User: The target is a bacterial phosphoesterase.

Target sequence: MRIGVMSDTHGGLESWVEIINGVFFDVDLILHAGDIFYHGIRNPQPEGYDTLNLALSINNLKKPLVICKGNCDSEVDQVGVDIPIQSPYALCHFNGLNILLHHGHLLSDEEAVRLALHWNYGISISGHTHIAQLEQKENIVFLNPGSHSLPKGDGIPTVAIIETKGGKAMIDIIDYQQAKSLNHLVME

Starting minibinder: MRSFSDLTEKEKRELFDKIQPRIVKFQERRKKNDPELTEEKFQKLLKKMKKNFEESVSIIMAN

A model of the two together, with the target as the first chain:
């Protein structure tokens, strides 16, 4: 099973189209950690900014998509998007993986850890920072896919892939322009 | 930076024409690192991917 993980699209239609037809072409489902449509007052518009065509592309997506709500996402977005935008987080269960999907603006790090431990969630996926992160602490994997449209930190646009095989989960942060894993973790 | 809606139809088509080679290049690099992705499976993947890309672009261009 292959899971595409992305976040902080901020209306960036150009990179969205590249990802869903490229690195995510053969994933079984997509998880989006929020900030889908609007650039917000603190960010520039990403390349190919178009909220309407992004919503249409989401509605025409032939893969399951789970979206949690980010701080830049609006209540009116749900009028134009056929799938629920879930708040304050989404709880996901796929092939024995228990995933806490949240944006990171409503849950403190401590609250996210508490929820993950309480419900036995092995992976916490977040966004918000636009900085890719992959690490394991206290048997919980913390994954931030970064932003594919407005990357911060090293400026490399990224997504993540979670792949399950043989009772293991393999997690990669991907530079999709170079087709290169920037960080790799195996979760048993 | 210009938003996508400010582009002409020609400019939009040129944008998508630049994306398609990047998608193909990604899959070529992925093939090098995946011994289970045979040449036959890879060519079928590319054909399906290019078709899906053009369908996606057609929906966007129709609006």
């Amino acid at each position: 099973m292959r899971i595409g993980v992305m976040s902080d699209t901020h209306g960036g239609l150009e990179s969205w189209v590249e990802i869903i037809n490229g690195v995510f072409f053969d994933v079984d489902l997509i998880l989006h950690a929020g900030d889908i449509f609007y650039h917000g007052i603190r960010n520039p518009q990403p390349e190919g900014y178009d909220t309407l065509n992004l919503a249409l592309s989401i509605n025409n997506l032939k893969k399951p998509l789970v979206i949690c709500k980010g701080n830049c996402d609006s209540e009116v977005d749900q009028v134009g998007v056929d799938i629920p935008i879930q708040s304050p987080y989404a709880l996901c269960h796929f092939n024995g993986l228990n995933i806490l999907l949240h944006h990171g603006h409503l849950l403190s790090d401590e609250e996210a850890v508490r929820l993950a431990l309480h419900w036995n969630y092995g992976i916490s996926i977040s966004g918000h920072t636009h900085i890719a992160q992959l690490e394991q602490k206290e048997n919980i994997v913390f994954l931030n896919p970064g932003s594919h449209s407005l990357p911060k930190g090293d400026g490399i646009p990224t997504v993540a892939i979670i792949e399950t095989k043989g009772g293991k989960a393999m997690i990669d942060i991907i530079d999709y322009q170079q087709a290169k894993s920037l960080n790799h973790l195996v979760m048993e | 930076m210009r938003s996508f809606s400010d582009l002409t139809e020609k400019e939009k088509r040129e944008l998508f024409d630049k994306i398609q080679p990047r998608i193909v290049k990604f899959q070529e690099r992925r093939k090098k690192n995946d011994p289970e992705l045979t040449e036959e499976k890879f060519q079928k993947l590319l054909k399906k991917m290019k078709k899906n890309f053009e369908e996606s672009v057609s929906i966007i261009m129709a609006n």

Model: Every structure and change in binding here comes from computation, not measurement.

User: In the binder's helices, I23 packs against target E18, N21 and G22, R29 hydrogen-bonds to target Q178, K48 rests on target F25, and E55 grazes target K62. True or false: I23F, R29Q, K48I and E55D together strengthen predicted binding.

Model: False; predicted binding gets much weaker. No reliable pose emerges, and no single substitution can be blamed. The starting design remains the parent, the best so far.

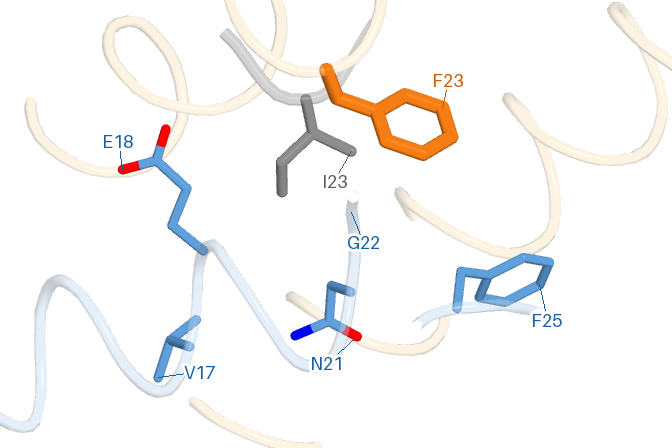
I23F overlaid on the parent's pose near target E18, N21 and G22, with the old side chain gray, the new one orange and target residues blue. Here and below, any dashes link polar atoms that lie close in one sampled model; the text follows the consensus of the predictions, so the two can differ.

User: Binder R2, in the N-terminal loop, has no steady contact, while I23 touches target E18, N21 and G22. Is the R2Y, I23L variant a weaker or stronger partner?

Model: Stronger, the prediction suggests, and it becomes the parent. Y2 hydrogen-bonds to target E14, packs against E47 and G48, and pairs backbones with G48 and Y49. L23 keeps target E18 and N21. The tyrosine may anchor the loop, though neither substitution is tested alone.

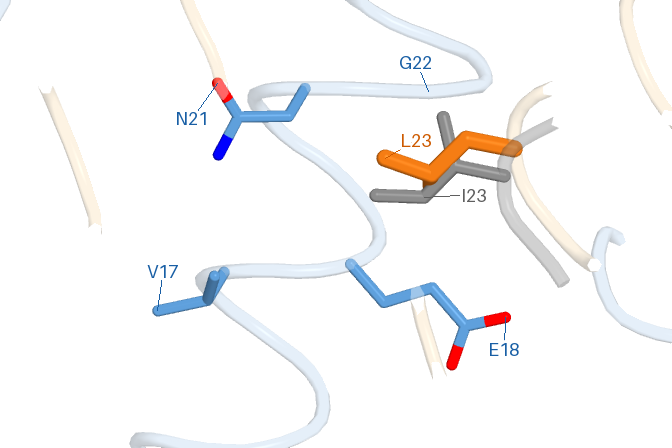
I23L beside target V17, E18, N21 and G22.

User: Binder Y2 and F4 hold the target's loop around G48, N52 touches target F25, and E36 has no steady partner. Compared with the parent, does Y2W, F4Y, E36S, N52M improve binding?

Model: No, predicted binding declines sharply, and the pose shifts. W2 moves to target L52, Y4 bonds to target N59 and G80, and M52 touches target N21 and F25. The larger aromatics may not fit the original site.

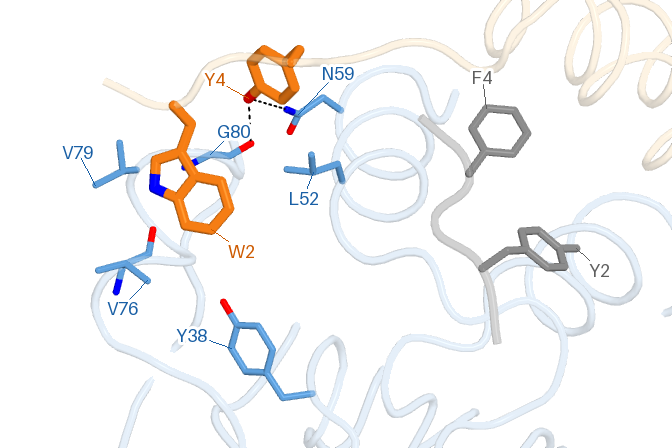
Y2W and F4Y near target L52, N59 and G80, with the parent overlaid on the new pose.

User: Binder L15 touches target E14, and L45 touches F25. Binder Q27 and R29 hydrogen-bond to the backbones of target G22 and Q178. If L15I, Q27K, R29A and L45K were the only differences, would binding stay the same?

Model: No, it is predicted to decrease. I15 still meets target E14, but the other three only brush the surface. Lost hydrogen bonds and looser packing on target F25 may both contribute.

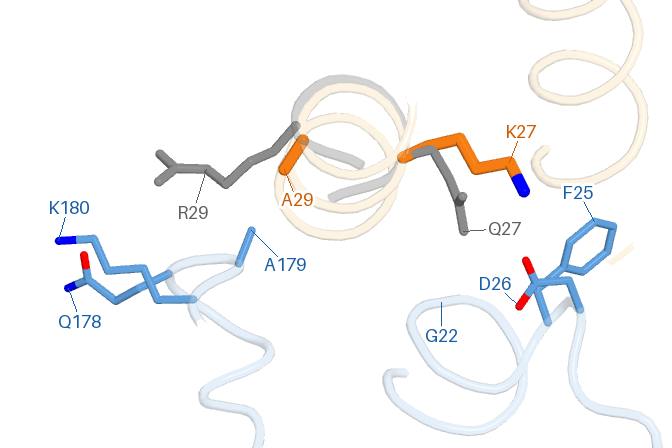
R29A and Q27K near target G22, F25, Q178 and A179.

User: Binder S3 bonds to target Y49's backbone, I19 touches target E18, F53 covers target V17 and N21, and I60 meets target L13 and N53. Would S3G, I19E, F53V, I60T beat the parent?

Model: Probably not; it is predicted to fall far short, with no dependable pose. Plausibly, E19 repels target E18 while the smaller V53 and T60 give up hydrophobic packing.

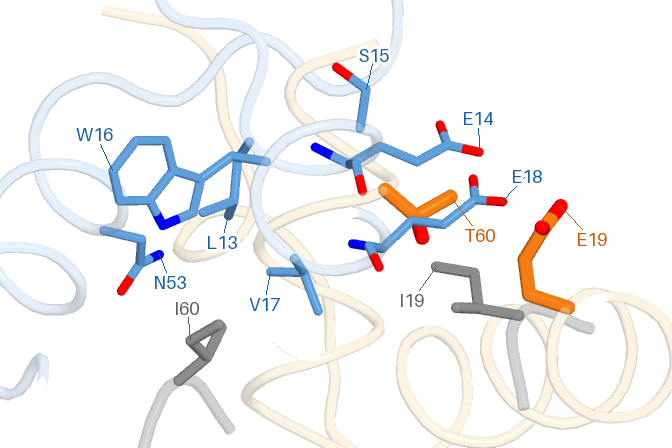
I60T and I19E overlaid on the parent's pose near target L13, E18 and N53.

User: Binder F4 packs against target L13, G48 and D50 and pairs backbones with Y49. Does F4E give better affinity?

Model: No, much poorer predicted affinity. The pose shifts, E4 only skims target L52 and L56, and binder Y2 loses its hold on target E14. A carboxylate likely suits neither the hydrophobic L13 nor the acidic D50.

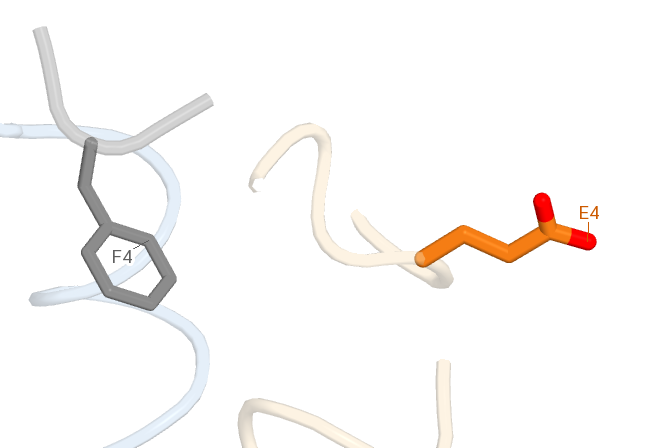
F4E with the parent overlaid on the new pose, with no target residue close enough to draw.

User: Binder R22 forms a salt bridge with target E18, and N52 touches target F25. True or false: R22Y with N52M strengthens binding.

Model: False; predicted binding gets far weaker, and no convincing pose forms. Tyrosine cannot replace the charge pairing, though M52 may share the blame.

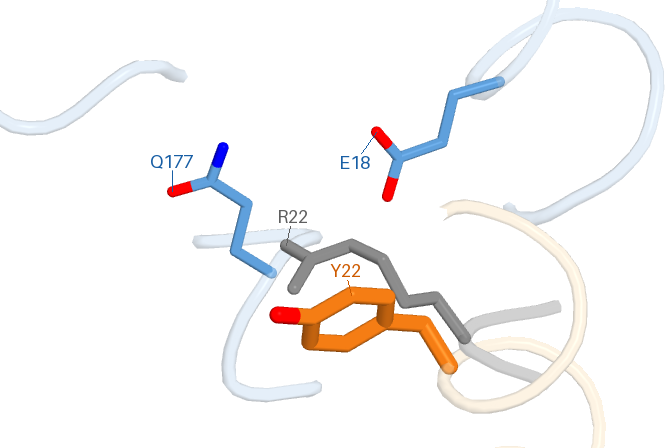
R22Y overlaid on the parent's pose near target E18 and Q177.

User: Binder I19 and R22 both contact target E18. Is the I19F, R22E variant a weaker or stronger partner?

Model: Much weaker, by prediction, with no trustworthy pose. E22 would turn attraction to target E18 into repulsion, and F19 may crowd the same spot.

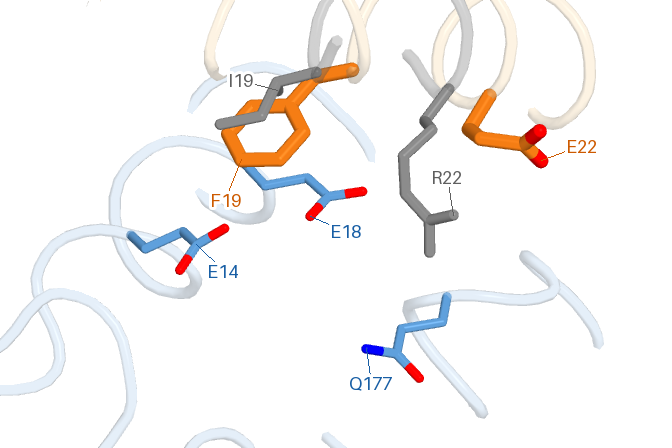
I19F and R22E near target E14, E18 and Q177.

User: Binder M1 lies against target P44 and Q45. Compared with the parent, does M1G improve binding?

Model: Yes, predicted binding improves, making this the parent. G1 forms a backbone hydrogen bond with target Q45. Dropping the side chain may let the terminus settle closer to the target's loop.

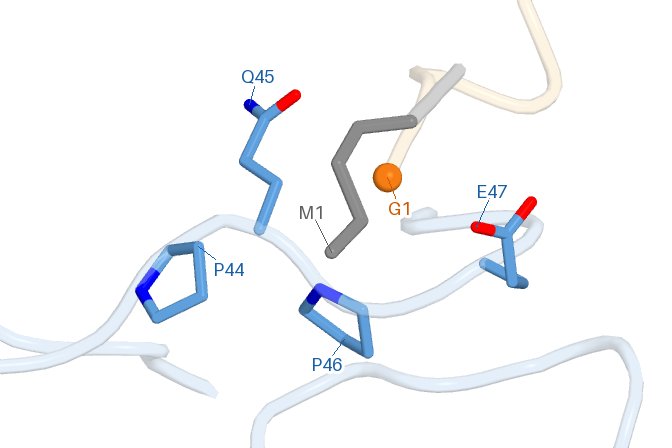
M1G beside target P44, Q45, P46 and E47.

User: Binder Q27 bonds to target G22's backbone, and N52 bonds to target N21 and touches F25. If Q27Y and N52Q were the only differences, would binding stay the same?

Model: No, it is predicted to drop steeply. Y27 bonds to target N21's backbone and Q52 adds a bond to target I20, but the pose shifts and binder G1 and Y2 lose contacts. The local gains apparently cannot offset that.

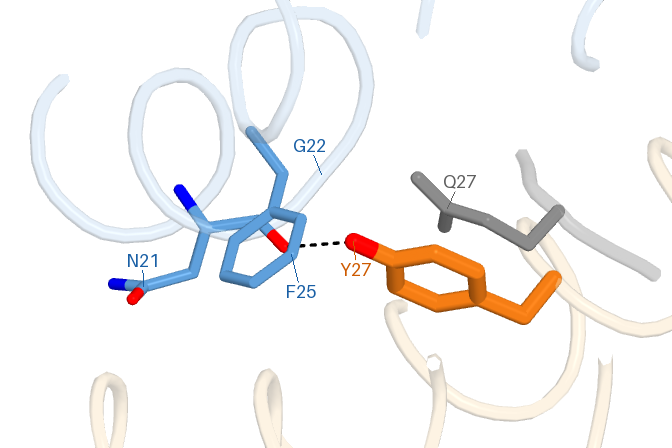
Q27Y near target N21, G22 and F25, with the parent overlaid on the new pose.

User: Binder S5 only grazes target Y49 and D50. Would an S5R variant beat the parent?

Model: Probably not; it is predicted to fall well short. In a shifted pose, R5 brushes target L52 and N53, and binder G1 and Y2 lose hydrogen bonds. The contacts don't reveal why it shifts.

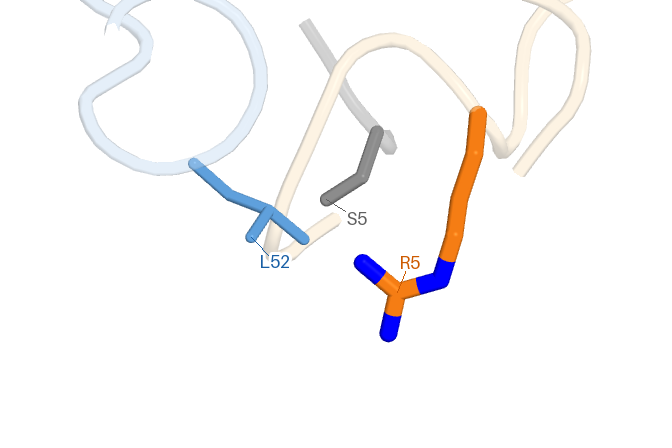
S5R near target L52, with the parent overlaid on the new pose.

User: Binder R29 bonds to target A179's backbone, and F53 packs against target V17 and N21. Does R29L with F53H give better affinity?

Model: No, predicted affinity is about equal, so the parent stays. L29 nearly loses touch with target A179, while H53 gives up target V17 but hydrogen-bonds to N21. The losses and gains may cancel.

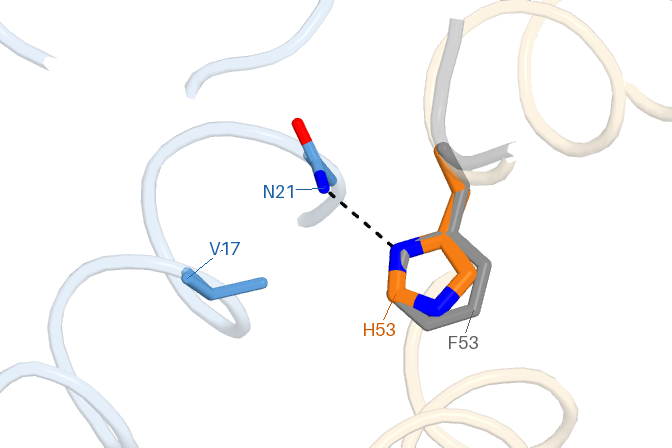
F53H beside target V17 and N21.

User: Binder I19 touches target E18, Q27 bonds to target G22, R30 pairs with target D26 near target R2, and F53 covers target V17 and N21. True or false: I19L, Q27E, R30E and F53Y strengthen binding.

Model: False; predicted binding gets far weaker, without a credible pose. Two new carboxylates near target D26 are a possible cause, though nothing isolates them.

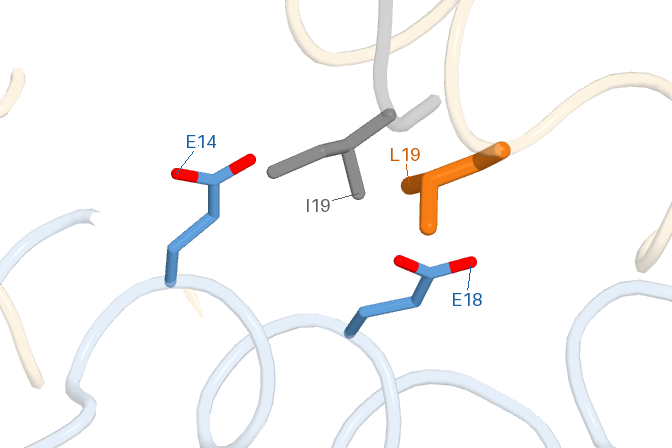
I19L overlaid on the parent's pose near target E14 and E18.

User: Binder R22 pairs with target E18, and I60 packs against target L13. Is the R22Y, I60N variant a weaker or stronger partner?

Model: Far weaker, according to the prediction, and its placement is uncertain. Giving up both a salt bridge and a hydrophobic contact probably costs too much.

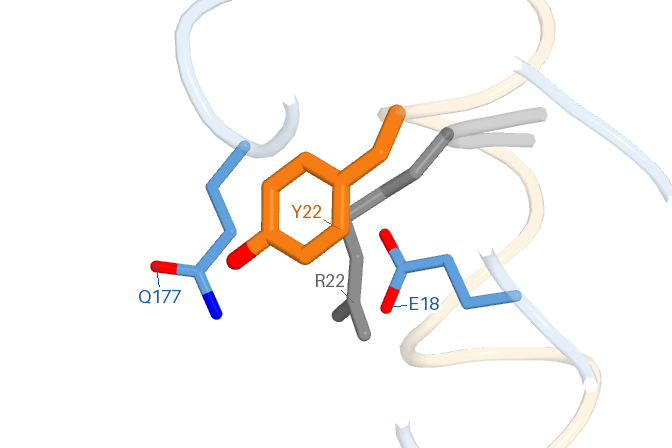
R22Y overlaid on the parent's pose, with target E18 and Q177 drawn.

User: Take binder R22, the salt-bridge partner of target E18, on its own. Compared with the parent, does R22N improve binding?

Model: No, predicted binding declines. The short, neutral N22 hardly reaches target E18, which suggests that arginine's length and charge matter here.

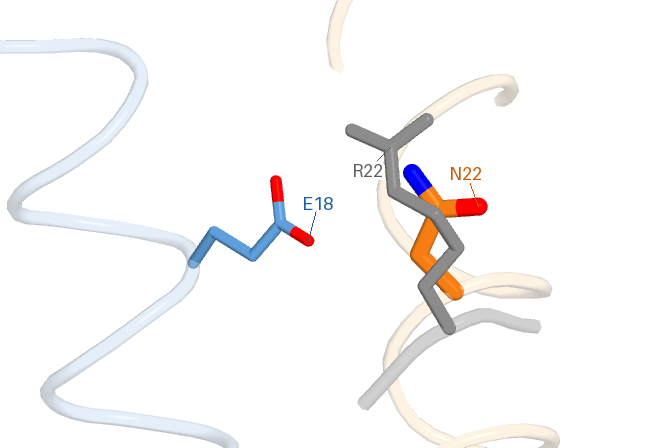
R22N beside target E18.

User: Binder S5 grazes target Y49 and D50, L15 touches target E14, N52 touches target F25, and both N52 and S56 bond to target N21. If S5R, L15V, N52Q and S56M were the only differences, would binding stay the same?

Model: No, it is predicted to increase, and this becomes the parent. R5 forms a salt bridge with target D50, V15 keeps target E14, Q52 adds a bond to target I20's backbone, and M56 packs against target V17, I20 and N21. That hydrophobic coverage may help, but no substitution can take sole credit. S5R and N52Q both appear in earlier, poorer designs, so context seems to matter.

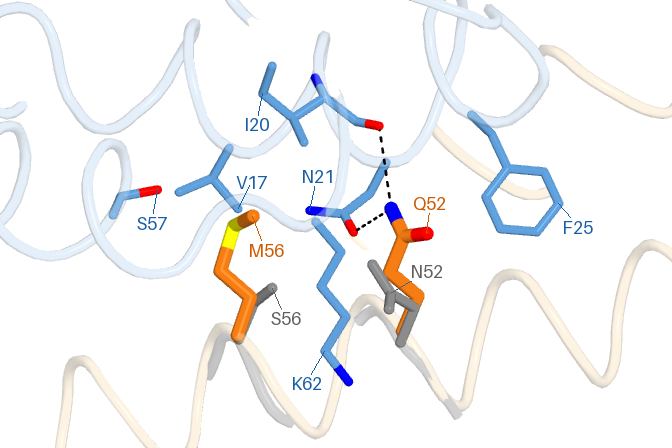
N52Q and S56M beside target V17, I20, N21 and F25.

User: Binder K48 rests on target F25. Would a K48R variant beat the parent?

Model: Probably not; it is predicted to fall far short. R48 still packs against target F25, yet the distant binder G1 and Y2 lose hydrogen bonds. The local contacts don't explain this.

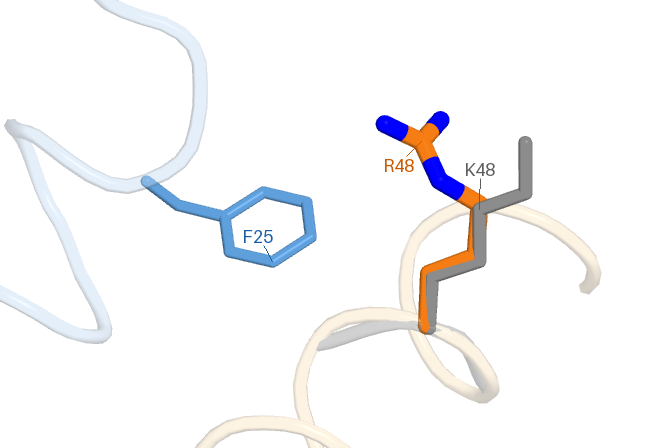
K48R beside target F25.

User: Which design is best overall, and what does this target want?

Model: The best carries M1G, R2Y, S5R, L15V, I23L, N52Q and S56M. It has a confidently modelled interface and far better predicted binding than the start.

Final sequence: GYSFRDLTEKEKREVFDKIQPRLVKFQERRKKNDPELTEEKFQKLLKKMKKQFEEMVSIIMAN

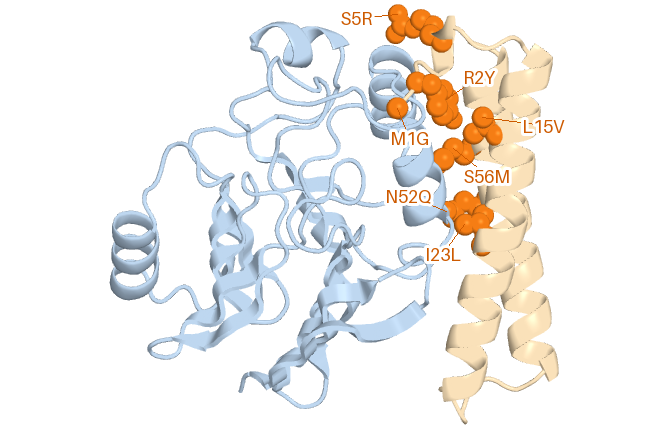
The final complex, with the target pale blue, the binder pale orange and the substituted side chains as orange spheres.

The predictions favor a binder whose N-terminal loop pairs backbones with the target's Q45 to Y49 loop, using glycine at position 1, tyrosine at 2 and phenylalanine at 4. They favor a long, positive side chain at binder 22 for target E18, and the best design also pairs R5 with target D50 and R30 with target D26.

Hydrophobic binder residues 16, 19, 53, 56 and 60 cover target V17, I20 and L13, while L45, K48, M49 and Q52 surround target F25, and F26 reaches target V23 and Y176. Much of that support comes from combined substitutions or unchanged contacts, so it is less certain.

The predictions disfavor F4E, removing R22, K48R and S5R on its own, and probably also new acidic side chains facing target E18 or D26.